Student: How does an antibody grip a site where acidic and basic side chains sit side by side, bordered by hydrophobic patches? That is the problem posed by Darcynin 1, from Actinomycetes.

The target sequence is: MRYGIVLTCTVTPRWLALSREERDAMRAAHLDPVFAAYADRVRARFFDAEAFNGRFSDFAVLETDDLGAYYFLVEALRDTPLVSEGHFVLGEVFLGVEDGFQAYQRALAEGAGSR

The starting antibody Fv is: VH: EVQLVESGGGLVQPGGSLRLSCAASGFDIIASAMNWVRQAPGKGLEWVGEIRDDFLGDTTHYAESVKGRFTISRDDSKNSLYLQMNSLKTEDTAVYYCARLRGFSTTPGSSYNRIDPWGQGTTVTVSS VL: DIVMTQTPLSLSVTPGQPASISCKSSQSLVTSFGYNYLNWVLQKPGQSPQRLIYEASNRASGVPDRFSGSGSGTDFTLKISRVEAEDVGVYYCMQDYGYPTFGQGTKLEIK

This is the structural model for those sequences.
Amino acid sequence: MRYGIVLTCTVTPRWLALSREERDAMRAAHLDPVFAAYADRVRARFFDAEAFNGRFSDFAVLETDDLGAYYFLVEALRDTPLVSEGHFVLGEVFLGVEDGFQAYQRALAEGAGSR
Amino acid sequence: EVQLVESGGGLVQPGGSLRLSCAASGFDIIASAMNWVRQAPGKGLEWVGEIRDDFLGDTTHYAESVKGRFTISRDDSKNSLYLQMNSLKTEDTAVYYCARLRGFSTTPGSSYNRIDPWGQGTTVTVSS
Amino acid sequence: DIVMTQTPLSLSVTPGQPASISCKSSQSLVTSFGYNYLNWVLQKPGQSPQRLIYEASNRASGVPDRFSGSGSGTDFTLKISRVEAEDVGVYYCMQDYGYPTFGQGTKLEIK
């Protein structure tokens, strides 16, 4: 079963006070390794969103067939200085099943086929 | 550096058993979906099975040709993957590889280079 | 199981000439988010397999730019713009949309 996940987050004034070079270093040291560790099971795309609302500054669109890997990825994110020292605040999570209704219909057809 | 080393292959009679090992270094084996792949002499690559961690512990899946006879497990303390092969048949004769087969997305804005080597393989021969 | 079908099963190529390998899957390997779950793997003579291409078109680290992958959904192509002697071996497409499965392999030889 394949899942789509939207994870929102907000950068804080502490993050915004960093220079571009410092932000790049923080991403390379703390963000990139977390996603790389789970990249075989969790695919991710990132979007800047600050121009389109006032509630969050960024979101990621994640895809996985392994919610356990997603959960461990988020735990690892929370352990980085990006989150633990207040540069990023993790926001809302939206979770869905890709083609879940079609999967349900296939399950009904397999049950009907047995009788 | 990421490395996978298979061992435990050998000659066994039909109906026998054998246990293969795969030692991983440079990454935590529990963080990845790990696979066994085999190659019969002169033939192509055939997926054997996969193990991954989920909420309820390790989850395994097998090719139909080995289901019920082969069992994949792993040991976090040794960073090792295992393949227990029971009720071996002559058609199980192959070189066995462990591998991380699933593709990956690179991290955003990153030039991160992930190398997914296969091991050298270990040979299993099933004959009378 | 997702069936992967390669054509041709064998190629004989003069060095410096292009080569092209086709792979077709029995079901779509692309998701609503646009990810193609298709890989190309090379096994050189006497060696272990190695990944060349992931996500249909992305070269793995250290793979020369003469290798390119294209396609989406069910139809995929690996191209080698100028074949070199070290390119000999067997090329497999492999899907990771579901439990992994491989094509039959395409043996590349030098004339």
């Amino acid at each position: 079963m394949r899942y789509g996940i939207v994870l929102t987050c907000t950068v804080t004034p502490r993050w915004l006070a960093l220079s571009r070079e410092e932000r790049d270093a923080m991403r390379a040291a703390h963000l990139d390794p977390v996603f790389a560790a789970y990249a075989d099971r969790v695919r991710a795309r990132f979007f800047d969103a600050e121009a389109f609302n006032g509630r969050f500054s960024d979101f990621a669109v994640l895809e996985t067939d392994d919610l356990g890997a997603y959960y461990f990825l988020v735990e690892a994110l929370r352990d980085t200085p990006l989150v633990s020292e207040g540069h990023f605040v993790l926001g809302e999570v939206f979770l869905g099943v890709e083609d879940g209704f079609q999967a349900y219909q296939r399950a009904l057809a397999e049950g009907a086929g047995s009788r | 550096e990421v490395q996978l080393v298979e061992s435990g292959g050998g000659l066994v009679q039909p109906g026998g058993s054998l246990r293969l090992s795969c030692a991983a270094s440079g990454f935590d084996i529990i963080a990845s979906a790990m696979n066994w792949v085999r190659q019969a002499p002169g033939k192509g690559l055939e997926w054997v099975g996969e193990i991954r961690d989920d909420f309820l512990g390790d989850t395994t899946h097998y090719a139909e040709s080995v289901k019920g006879r082969f069992t994949i497990s792993r040991d976090d303390s040794k960073n090792s993957l295992y393949l227990q092969m029971n009720s071996l048949k002559t058609e199980d004769t192959a070189v066995y590889y462990c591998a991380r087969l699933r593709g990956f997305s690179t991290t955003p804005g990153s030039s991160y280079n992930r190398i997914d080597p296969w091991g050298q393989g270990t040979t299993v021969t099933v004959s009378s | 199981d997702i069936v992967m079908t390669q054509t041709p099963l064998s190629l004989s190529v003069t060095p410096g000439q292009p080569a092209s390998i086709s792979c077709k899957s029995s079901q779509s390997l692309v998701t609503s988010f646009g990810y193609n779950y298709l890989n190309w793997v090379l096994q050189k003579p006497g060696q272990s397999p190695q990944r060349l291409i992931y996500e249909a078109s992305n070269r793995a680290s250290g793979v020369p730019d003469r290798f390119s992958g294209s396609g989406s959904g069910t139809d995929f192509t690996l191209k080698i713009s100028r074949v070199e002697a070290e390119d000999v071996g067997v090329y497999y497409c492999m899907q990771d949309y579901g439990y992994p499965t491989f094509g039959q392999g395409t043996k590349l030889e030098i004339k």

Tutor: It has to match both charge and shape. Every structure and binding outcome here is predicted, and none is measured. H: and L: mark the antibody's heavy and light chains, each numbered sequentially, while target residues have no prefix.

Student: The first trial changes P to A at position H:108, in CDR-H3. What happens?

Tutor: The prediction is about level, so the starting design stays. Proline rests against F46, whereas alanine only grazes F46 and D32, which suggests that this packing contributes little.

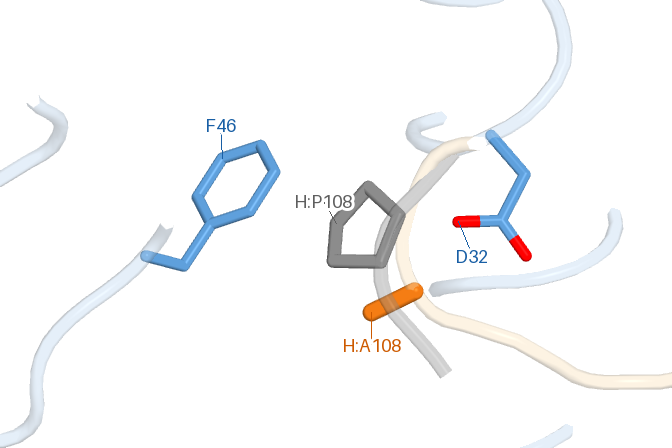
P to A at H:108 near D32 and F46, with the old side chain gray, the new one orange and target residues blue. Each close-up shows one of several predicted models, with close polar atoms joined by dashes; only those that persist from model to model count as bonds in the text.

Student: What about A to P at position H:31, in CDR-H1?

Tutor: It comes out ahead in the prediction and becomes the current lead. Proline keeps the backbone hydrogen bond to R41 and adds packing against the helical residues A37 and Y38. Its ring probably fills space there and may stiffen the loop.

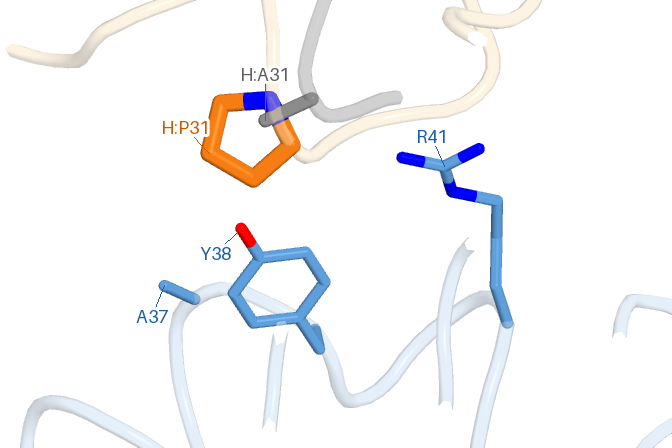
A to P at H:31, with A37, Y38 and R41.

Student: Next come D to Q at position H:53, T to N at H:106 and F to L at L:33, together.

Tutor: This is a better predicted binder, so all three join H:P31 in the current lead. H:Q53 retains the backbone hydrogen bond to R41 and adds contact with F72. L:L33 still meets the strand residues V61 and E63, but gives up G4 and a backbone bond to R45. Neither residue at H:106 holds a steady contact. No single change can take the credit.

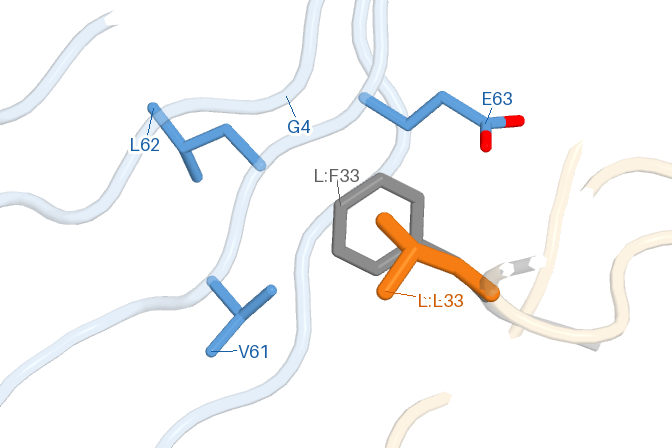
F to L at L:33, with G4, V61, L62 and E63.

Student: And D to N at position H:54, in CDR-H2?

Tutor: It falls far behind in the prediction. H:D54 lies near the similarly charged D66, so neutralizing it might seem helpful. Yet the variant cannot be placed reliably on the target, and the contacts don't explain why.

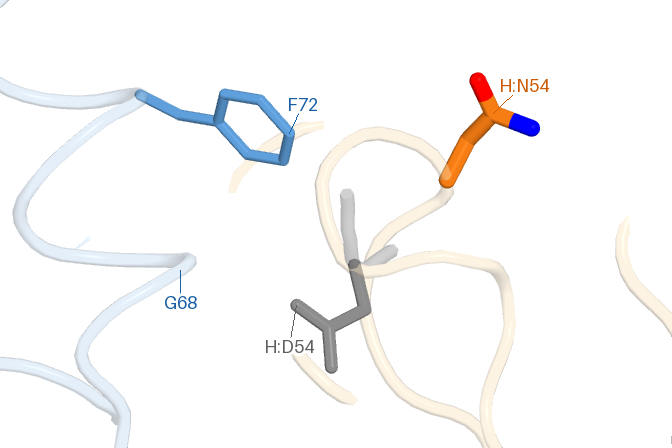
D to N at H:54, overlaid on the earlier pose, with G68 and F72.

Student: How about Q to V at position H:53, R to D at H:114 and Y to T at L:97?

Tutor: That makes a much poorer predicted binder. H:V53 keeps F72 but loses the R41 bond, and L:T97 keeps only its backbone bond to R2. H:D114 loses arginine's packing and its salt bridge to D40. Reversing a charge that faces an acid plausibly hurts, though this trial doesn't isolate it.

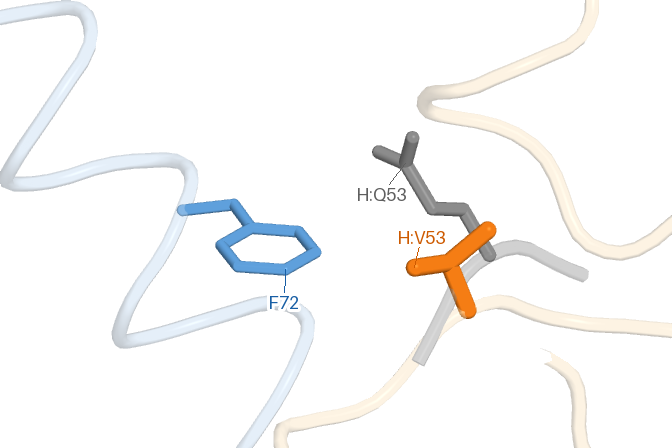
Q to V at H:53, with F72.

Student: What does A to L at position H:33 do?

Tutor: The prediction puts it far behind the current lead. Leucine keeps the backbone bond to D40 and adds packing there, but H:P31 loses A37 and H:T107 loses F46. The bulk may shift the antibody against the helix.

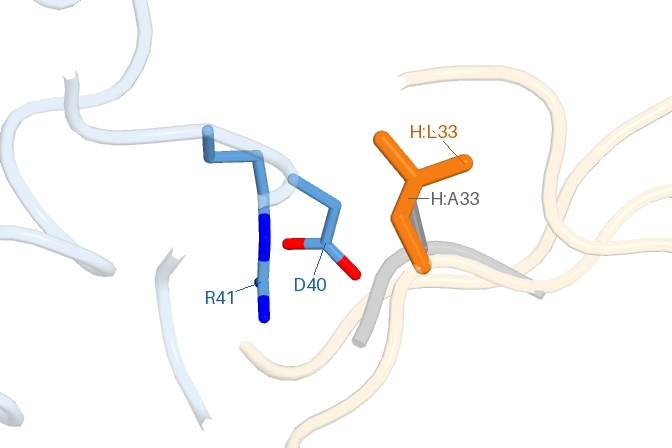
A to L at H:33, with D40 and R41.

Student: And Y to M at position H:112?

Tutor: Predicted binding is about the same, and the change is not kept. Methionine reaches D32, where tyrosine has no stable contact, but apparently gains little from it.

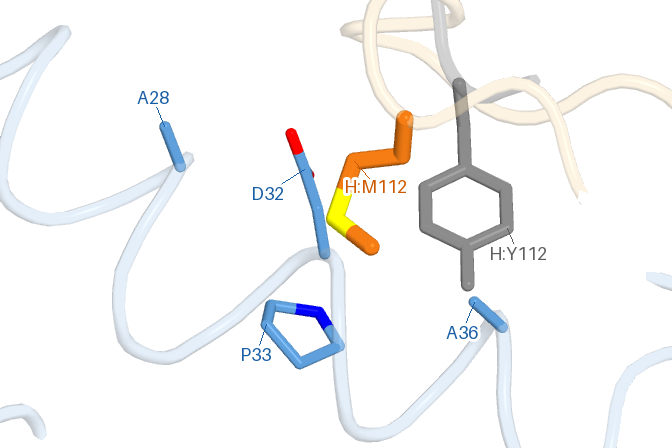
Y to M at H:112, with the old binder overlaid on the new pose near D32 and A36.

Student: Then D to W at position L:96, in CDR-L3?

Tutor: It comes out behind in the prediction. Aspartate forms a salt bridge with R43, while the bulky, neutral tryptophan merely brushes D40. The bridge from H:R114 to D40 also goes, so lost charge pairing is a likely cause.

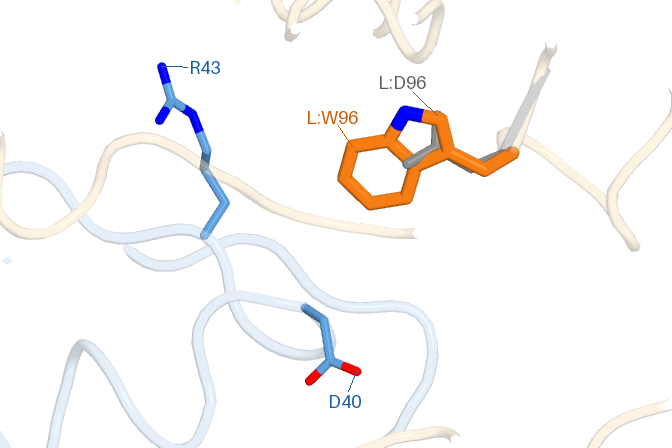
D to W at L:96, with D40 and R43.

Student: Suppose A to L at position H:33 comes with D to N at H:54 and G to I at H:103.

Tutor: The result is a poorer predicted binder. Leucine again presses on D40, H:N54 only skims F72, and H:I103 lacks glycine's backbone bond to R43. H:P31 also loses its helix packing. The setback is smaller than with either of the first two changes alone, so the effects don't simply add.

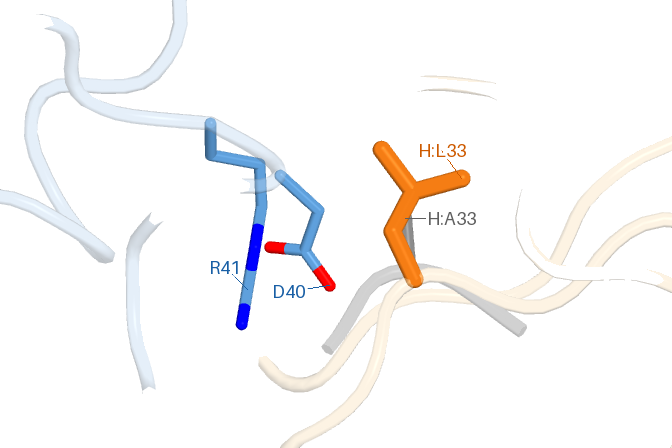
A to L at H:33 in the combined variant, with D40 and R41.

Student: What about T to H at position L:31, in CDR-L1?

Tutor: It lands far behind in the prediction. Threonine hydrogen-bonds to E63 and nestles against it, whereas histidine engages E98 instead. L:L33 loses V61 too, suggesting that the larger ring displaces this loop from the strand.

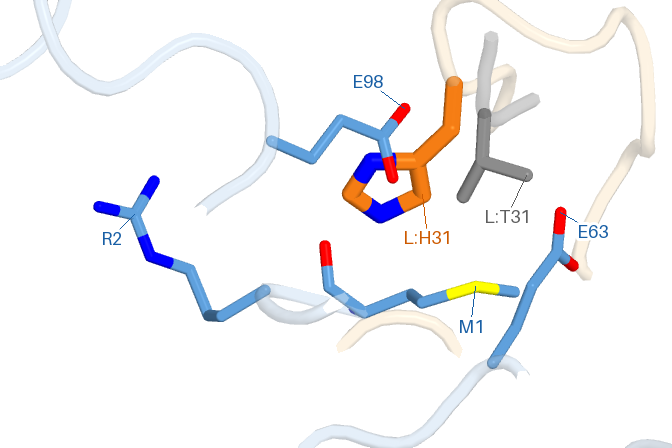
T to H at L:31, with R2, E63 and E98.

Student: And F to I at position H:104?

Tutor: The prediction is roughly a tie, so the current lead stands. Isoleucine preserves the contact with A39 and adds D40. An aromatic ring seems unnecessary here.

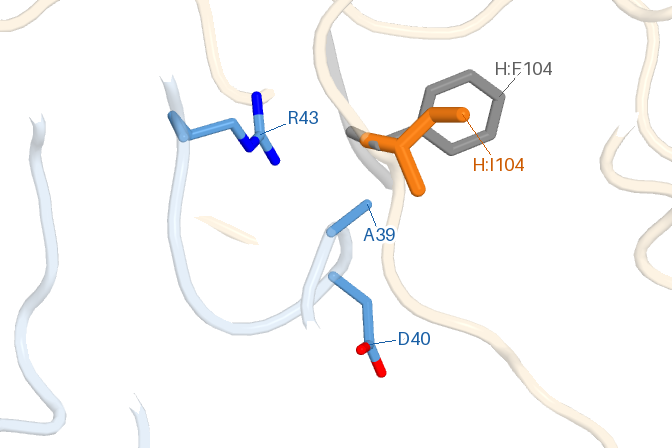
F to I at H:104, with A39, D40 and R43.

Student: Another trial combines F to M at position H:104, T to N at H:107 and R to G at H:114.

Tutor: It is a far poorer predicted binder, with no dependable placement on the target. In the current lead these residues cover A39, A44 and F46 and pair with D40. Removing arginine's charge and loosening CDR-H3 could both matter, but the changes can't be separated.

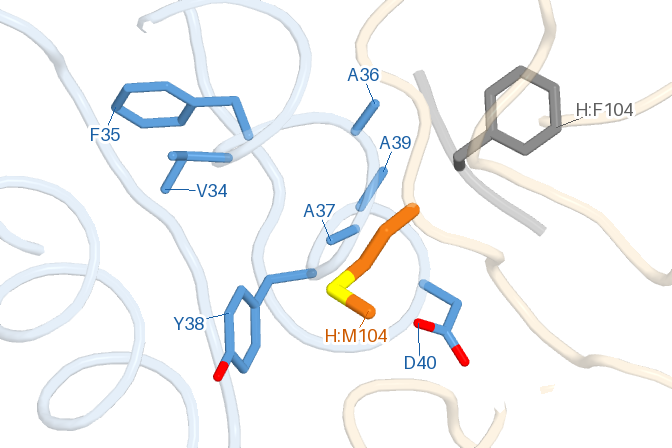
F to M at H:104, overlaid on the earlier pose, with target residues V34 through D40.

Student: How does T to N at position L:31 fare?

Tutor: It comes out far behind in the prediction. Asparagine still hydrogen-bonds to E63, but threonine's packing is gone, L:L33 loses V61 and E63, and H:R114 loses its salt bridge. Taken with histidine, this suggests that threonine's compact, branched shape matters beyond the bond.

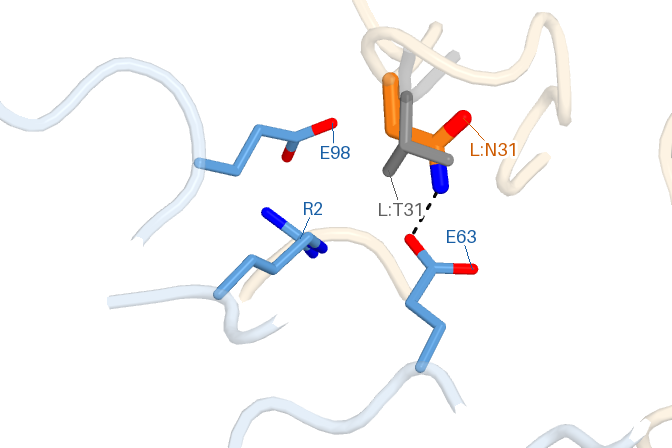
T to N at L:31, with R2, E63 and E98.

Student: What of R to Q at position H:102, T to L at H:107 and D to E at L:96?

Tutor: Together they give a poorer predicted binder. H:Q102 settles against D40, which arginine hardly reaches. H:L107 keeps F46 and trades A44 for D32 and F35, and L:E96 preserves the R43 bridge. These contacts offer no clear reason for the decline.

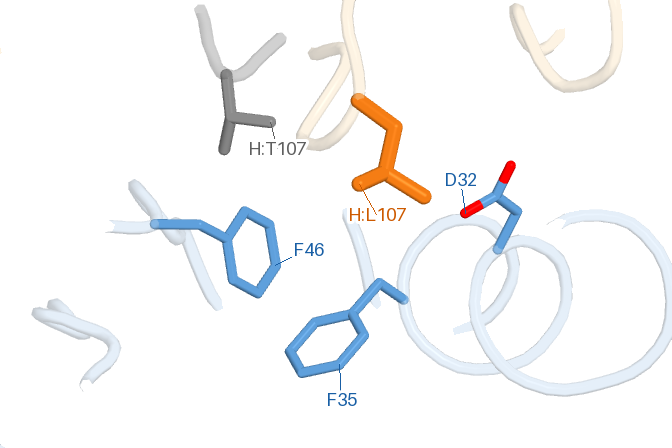
T to L at H:107, with the old binder overlaid on the new pose near D32, F35 and F46.

Student: And G to K at position H:103?

Tutor: It runs about even in the prediction and is not adopted. Lysine finds no steady partner, and glycine's backbone bond to R43 disappears, as do the salt bridges of H:R114 and L:D96. A new bridge from H:R102 to D65 may compensate, although it also appears in variants that fall behind.

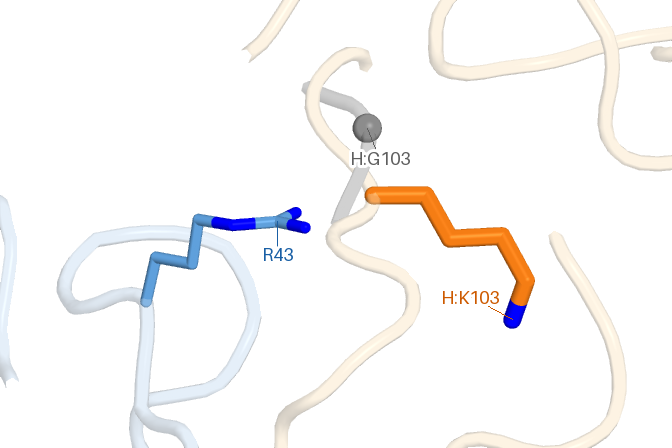
G to K at H:103, with R43.

Student: What follows from D to N at position H:54, Y to L at L:35 and Y to N at L:37?

Tutor: The variant drops far behind in the prediction, and its position on the target is uncertain. In the current lead, L:Y35 lies against R43, R45 and E63, while L:Y37 hydrogen-bonds to R2 and E63. Tyrosine's flat ring and hydroxyl suit such long, charged side chains. However, the H:54 change is very damaging alone, so the tyrosines' share is unknown.

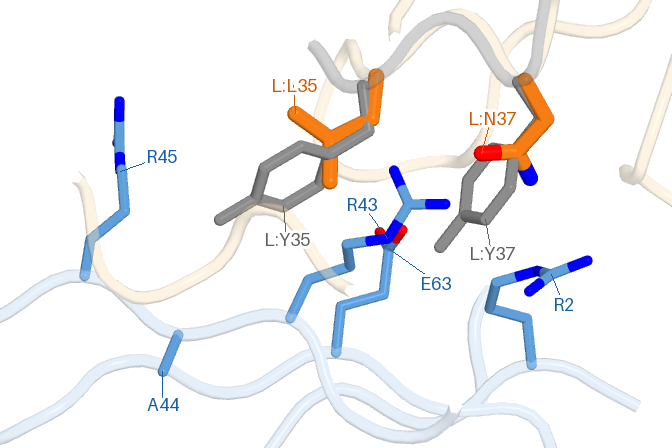
Y to L at L:35 and Y to N at L:37, overlaid on the earlier pose, with R2, R43, R45 and E63.

Student: And S to F at position H:32?

Tutor: That is a much poorer predicted binder. Serine only lightly touches the helix, while phenylalanine presses against A37 and D40. Meanwhile, H:G103 loses its R43 bond and H:R114 its D40 bridge, so the ring may crowd out polar contacts.

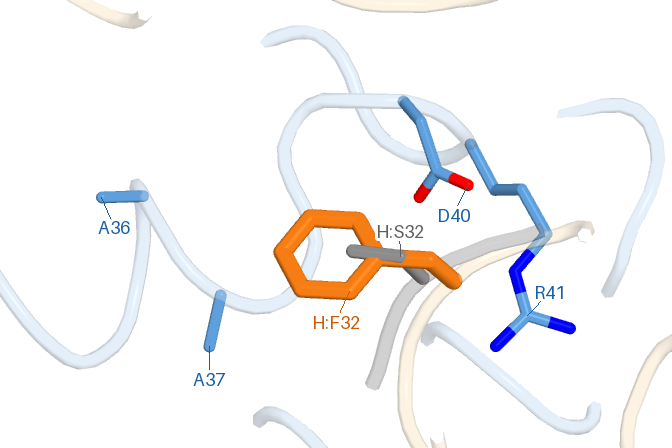
S to F at H:32, with A36, A37, D40 and R41.

Student: Which design is best overall?

Tutor: The one from the third trial, carrying A to P at H:31, D to Q at H:53, T to N at H:106 and F to L at L:33. It is a far better predicted binder than the start, with moderate confidence in its modelled interface.

Its sequence is: VH: EVQLVESGGGLVQPGGSLRLSCAASGFDIIPSAMNWVRQAPGKGLEWVGEIRQDFLGDTTHYAESVKGRFTISRDDSKNSLYLQMNSLKTEDTAVYYCARLRGFSNTPGSSYNRIDPWGQGTTVTVSS VL: DIVMTQTPLSLSVTPGQPASISCKSSQSLVTSLGYNYLNWVLQKPGQSPQRLIYEASNRASGVPDRFSGSGSGTDFTLKISRVEAEDVGVYYCMQDYGYPTFGQGTKLEIK

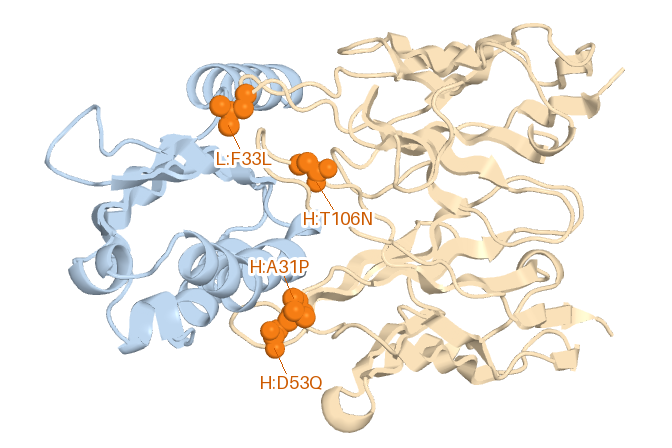
The final complex, with the target pale blue, the binder pale orange and the changed side chains as orange spheres.

Student: So what does this target want from a binder?

Tutor: Along the helix from A37 to R41, the predictions favor proline at H:31 and small residues at H:32 and H:33. Either phenylalanine or isoleucine serves at H:104, against A39. Around E63 they favor threonine at L:31, in a loop where L:Y35 and L:Y37 meet the target's arginines. H:Q53, H:N106 and L:L33 are supported only as a group.

They also favor keeping aspartate at H:54, for unclear reasons, and generally the charge pairs of H:R114 with D40 and L:D96 with R43, though one variant loses both and stays level. Avoid bulk at H:32, H:33 and L:96, where a larger side chain tends to cost contacts elsewhere in the modelled interface.